Substitutions in a minibinder directed at an archaeal membrane biogenesis protein

The target was a membrane biogenesis protein from Archaea, or possibly one domain of it.

Target sequence: MLTFSNKPILGMVHLAGDNPHERALEEAEMMLSEGVDGIIVENYHGSVEDVRRTLLHLKDCGGILGLNILPNEFELAFELAQEFNASFIQLDYVAGKYNRASTFDIERFLKIKASHSSDIKVLGGIHPKYYEPVKGSILKDDIEEGMTLASAIVVTGSGTGSETPMQKIKEFRNIMGEYPLIIGAGLNPSNVVEQLSIADGGIVGSCFKPYGRTQEKIERSLVKEFMDEVKKIR

Starting minibinder sequence: SVEEFFEEIEREAREYGGNDPDSEDLAELRRLVKEALAAAGAESEEEAEEVLAEVLMKELGFQYYQVMFIIDDNPEEFRELIAEV

All structures and binding changes described here were computed from modelled interfaces, and none was measured.

Glu54Asp in the binder was expected to leave affinity for the target about the same. Glu54, in helix 3, had no stable partner, whereas the shorter aspartate formed a salt bridge with target Arg100. The new charge pair brought no evident benefit, and the starting design was kept.

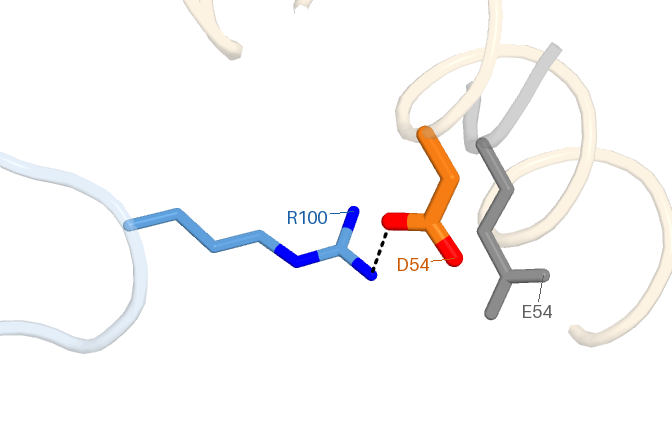
Glu54Asp beside target Arg100, with the old side chain in gray, the new one in orange and target residues in blue. Here and below, any dashes link polar atoms that lie close in one sampled model; the description keeps to bonds found in a majority of the models.

With Glu15Lys+Gln66Met, modelled binding rose above that of the starting design. In helix 1, Glu15 had only grazed target His45, but lysine lay against that residue and hydrogen-bonded to the backbone of target Tyr44. Position 66, in helix 4, made no lasting contact before or after, and binder Met57 lost its packing against target Arg100. The lysine contacts offered the more visible explanation, although the substitutions were not separated. Both were carried forward.

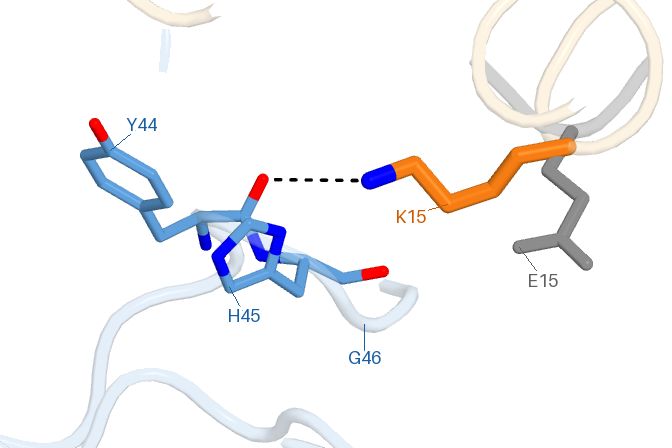
Glu15Lys with target Tyr44, His45 and Gly46.

Glu12Arg+Glu50Asn was predicted to strengthen the interaction further. Glu12, in helix 1, had scarcely reached target His45, while arginine hydrogen-bonded to it and to the Tyr44 backbone. In helix 3, Asn50 replaced a salt bridge to target Arg100 with a hydrogen bond. Elsewhere in the binder, Arg11 gained a hydrogen bond to His45, Lys15 gave up its new contacts, and Glu8 lost its bond to target Gln215. Arginine can donate hydrogen bonds where a charged glutamate cannot, which may have suited this target loop, but the credit belonged to the pair. This mutant became the best design so far.

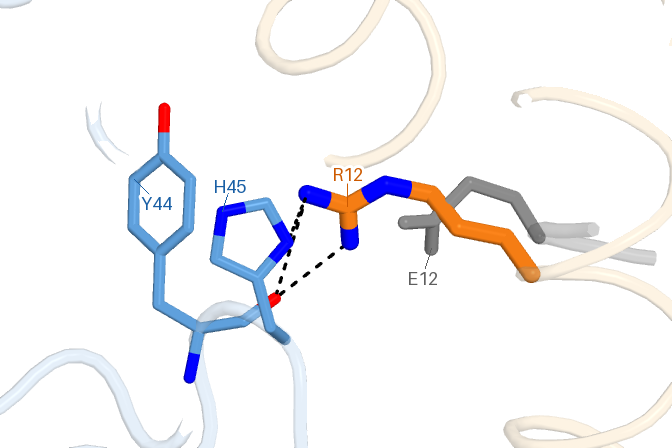
Glu12Arg with target Tyr44 and His45.

Glu8Ile weakened predicted binding. Glu8, in helix 1, was only marginally in contact with target His45, and isoleucine found no partner. Binder Arg11, however, lost a hydrogen bond to His45. Since positions 8 and 11 lie about a helical turn apart, the glutamate may have helped to orient the arginine. Glu8 was retained.

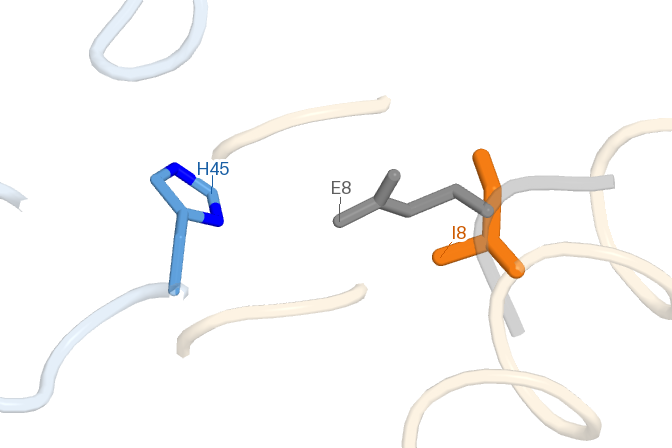
Glu8Ile near target His45.

Once Tyr16Trp was introduced, the design became a tighter binder in the model. Tyr16, in helix 1, had no persistent target contact in the best design so far. Tryptophan rested against target Tyr44 and hydrogen-bonded to the backbone of Asn43 and Tyr44, while binder Lys15 settled against target Gly46. The indole, combining a broad aromatic face with a hydrogen-bond donor, probably fitted a loop that offered both a ring and accessible backbone. Trp16 was carried forward.

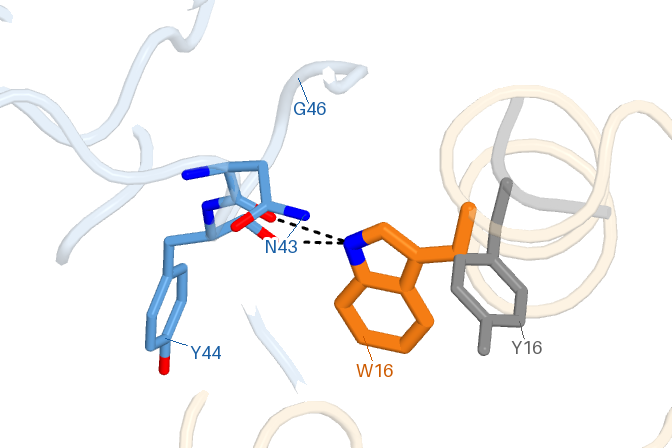
Tyr16Trp with target Asn43, Tyr44 and Gly46.

Glu8Met+Asn74Arg rendered the binder much less potent in the prediction. Methionine lost the faint contact of Glu8 with target His45, and binder Arg11 lost its hydrogen bonds to that histidine, including the one to its backbone. Loop position 74 merely brushed target Gln215 as either asparagine or arginine. The disturbance of Arg11 echoed Glu8Ile, but the contacts did not show which substitution made the drop so large. Neither was kept.

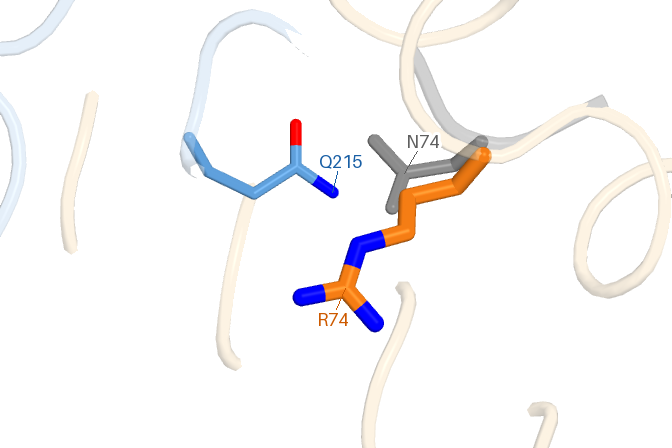
Asn74Arg near target Gln215.

Glu8Gly+Tyr64Trp was expected to lower affinity. In helix 4, Trp64 preserved the packing of tyrosine against target Arg100 and added a hydrogen bond to the backbone of target Tyr130. Binder Glu76 and Glu77 also gained salt bridges to target Arg213. Gly8, however, touched nothing, and Arg11 again lost its bonds to His45. That loss, perhaps with the low helix propensity of glycine, may have outweighed the gains. The mutant was set aside, leaving the merit of Trp64 alone unknown.

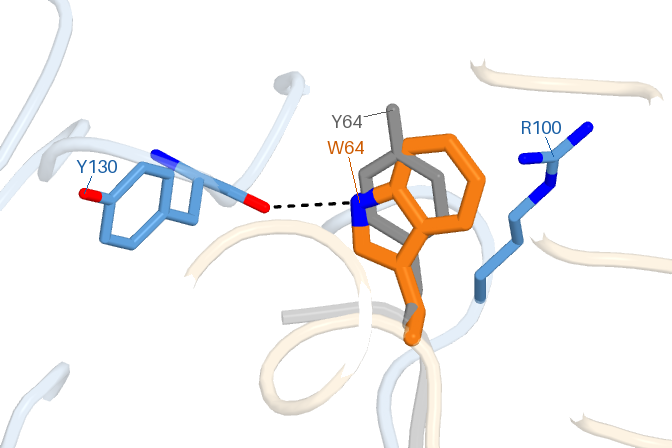
Tyr64Trp with target Arg100 and Tyr130.

Modelled binding after Tyr64Gly+Asp72Trp fell far below that of the best design so far. In helix 4, Tyr64 had lain against target Arg100, and Asp72 had both packed against and hydrogen-bonded to target Tyr130. The mutant could not be placed reliably on the target, so its contacts were unknown. Removing an aromatic ring or replacing a small acceptor with a bulky group could each have been responsible, and both substitutions were discarded.

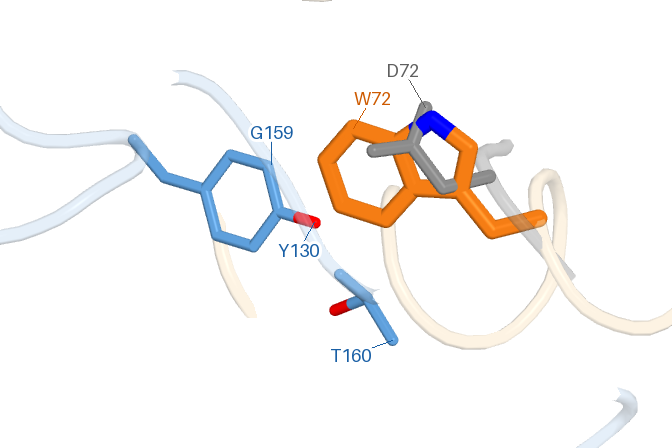
Asp72Trp with target Tyr130, Gly159 and Thr160.

Arg12Lys was predicted to weaken the interaction greatly. Lysine kept the positive charge and the hydrogen bond of Arg12 to the target Tyr44 backbone, and it also bonded to His45. The contacts therefore did not explain the result, and Arg12 stayed.

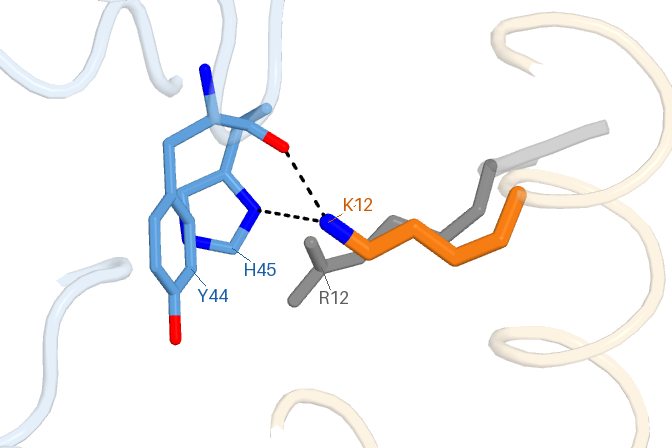
Arg12Lys with target Tyr44 and His45.

Tyr65Asn improved predicted binding. Tyr65, in helix 4, had packed against target Leu70, Pro71, Tyr130 and Tyr131. Asparagine relinquished the leucine and proline but stayed against both tyrosines and formed hydrogen bonds to target Asp92 and Tyr131. A compact amide apparently satisfied polar groups here that the larger ring had left unpaired. This mutant became the best design so far.

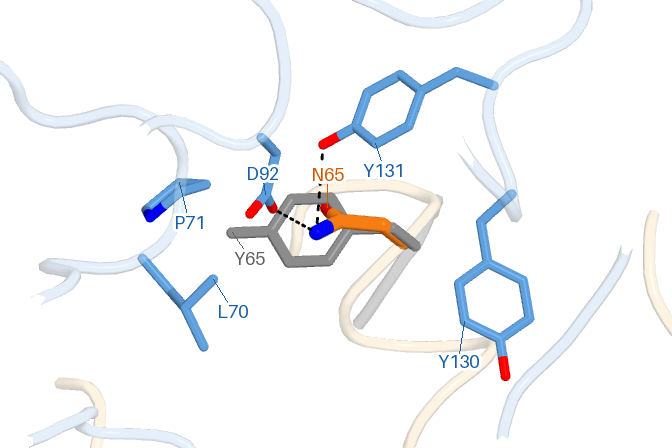
Tyr65Asn with target Leu70, Pro71, Asp92, Tyr130 and Tyr131.

When Glu54Asp was introduced into this newer background, the modelled binder became neither appreciably tighter nor weaker. A glancing contact with target Arg100 became a salt bridge, whose value may have been offset by the cost of desolvating the charges. The substitution was not adopted.

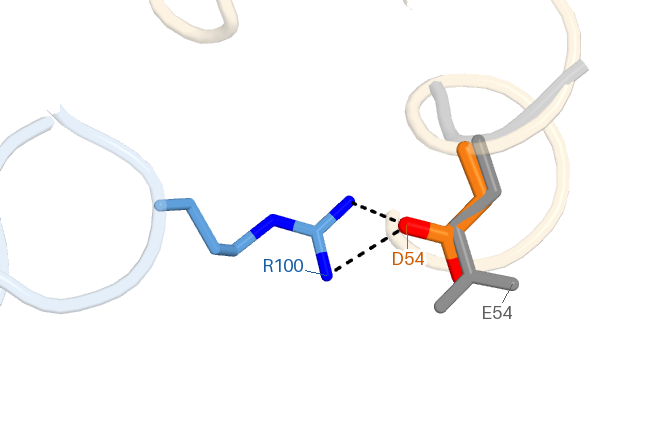
Glu54Asp beside target Arg100.

Glu8Ala+Phe69Leu left the binder less potent in the prediction. Phe69, in helix 4, had spanned target Tyr44, Leu70 and Tyr130, whereas leucine reached only Tyr44. Ala8 had no partner, and Arg11 once more lost its bonds to His45. Binder Trp16 also lost its bond to the Tyr44 backbone, although Asp72 gained one to the backbone of target Thr160. Either substitution could have contributed to the decline, and neither was kept.

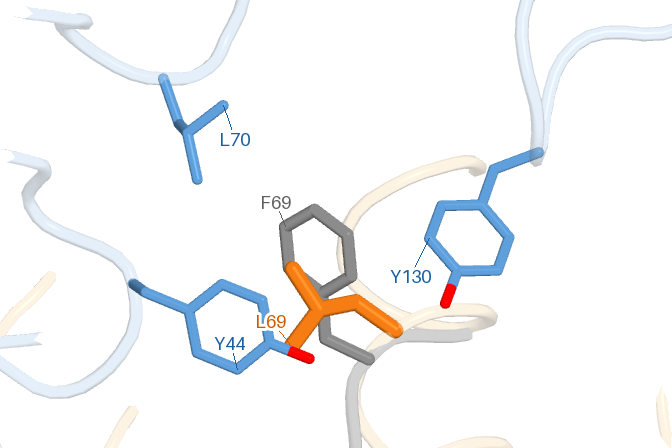
Phe69Leu with target Tyr44, Leu70 and Tyr130.

Trp16Tyr+Asn50Trp+Tyr64Glu was expected to lower affinity sharply. The mutant lacked the indole that had bonded to the backbone of target Asn43 and Tyr44, and the ring that had rested on target Arg100. It also put a bulky residue at binder position 50, previously in slight contact with Arg100. No trustworthy bound arrangement emerged. Reversing the favorable Tyr16Trp substitution probably contributed, but the effects could not be apportioned, and the mutant was dropped.

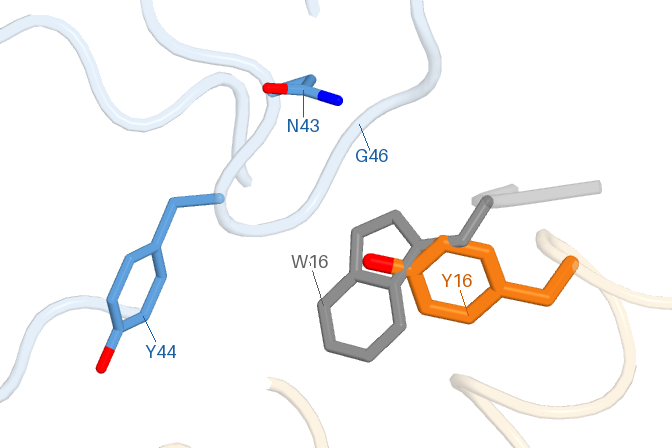
Trp16Tyr with target Asn43, Tyr44 and Gly46.

In the model, binding after Arg11Gln+Trp16Leu+Met57Asp moved steeply downward. None of the new residues held on to the target. The hydrogen bonds from Arg11 to His45 and from Trp16 to the Asn43 and Tyr44 backbone disappeared, as did the slight contact of Met57, in helix 3, with Arg100. Binder Lys15, Asn65 and Met66 also lost their respective interactions with target Asp50, Asp92 and Pro71. These wider losses suggested that the whole interface had loosened, and the substitutions were not retained.

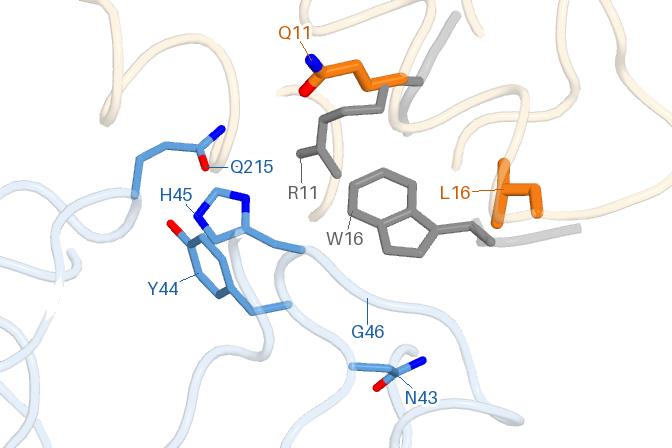
Trp16Leu and Arg11Gln with target Asn43, Tyr44, His45, Gly46 and Gln215.

Pro21Leu+Glu54Asp+Gln63Ala was predicted to strengthen the interaction. Loop position 21 stayed clear of the target, and Asp54 again turned a faint contact with target Arg100 into a salt bridge. In the loop before helix 4, Ala63 lay against target Pro71 as glutamine had, while binder Met66 gained packing against target Leu70. Because Glu54Asp alone had made little difference, the gain probably involved one or both loop substitutions, perhaps through a closer seating of helix 4. All three were kept.

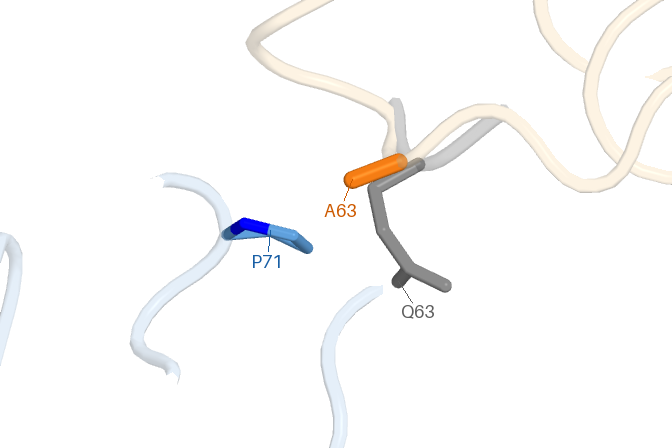
Gln63Ala beside target Pro71.

That mutant was the best design overall, with a confidently modelled interface and predicted binding far stronger than at the start. It carried Glu12Arg+Glu15Lys+Tyr16Trp+Pro21Leu+Glu50Asn+Glu54Asp+Gln63Ala+Tyr65Asn+Gln66Met.

Final minibinder sequence: SVEEFFEEIERRARKWGGNDLDSEDLAELRRLVKEALAAAGAESEEEAENVLADVLMKELGFAYNMVMFIIDDNPEEFRELIAEV

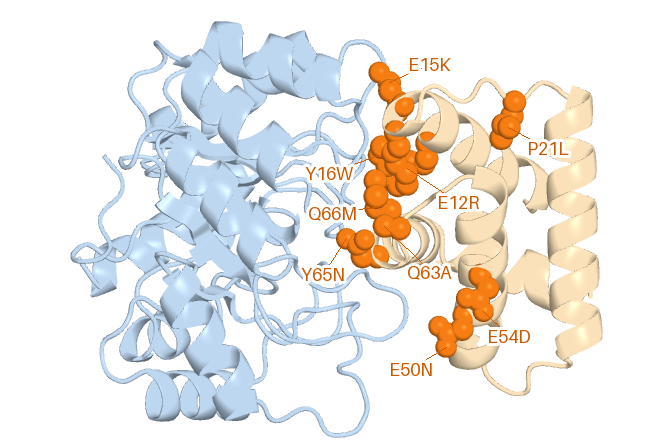
The final complex, with the target in pale blue, the binder in pale orange and side chains that differ from the start as orange spheres.

Taken together, the predictions favored a binder that presented hydrogen-bond donors from helix 1 to the target loop from Asn43 to Gly46. Arg11, Arg12 and Trp16 filled this role, with Lys15 pairing with target Asp50. Glu8 appeared to help indirectly, since every replacement was accompanied by lost bonding between Arg11 and His45.

Along helix 4, the predictions favored a mixture of packing and compact polar groups. Binder Ala63, Met66, Met68 and Phe69 covered the surface formed by target Tyr44, Leu70, Pro71 and Tyr130, and Tyr64 lay against Arg100 and Tyr130. Asn65 suited target Asp92 and Tyr131 better than tyrosine did, while Asp72 bonded to Tyr130 and Asp73 to Tyr44 and Thr214. Helix 3 met Arg100 through Asn50, Asp54 and Met57, although the Asp54 salt bridge alone offered no predicted advantage.

The predictions argued most directly against lysine at binder position 12 and against giving up Glu8 or Trp16. They also cautioned against removing Arg11, the aromatic rings at positions 64 and 69, or the small acidic residue at 72, though that evidence came only from combined substitutions.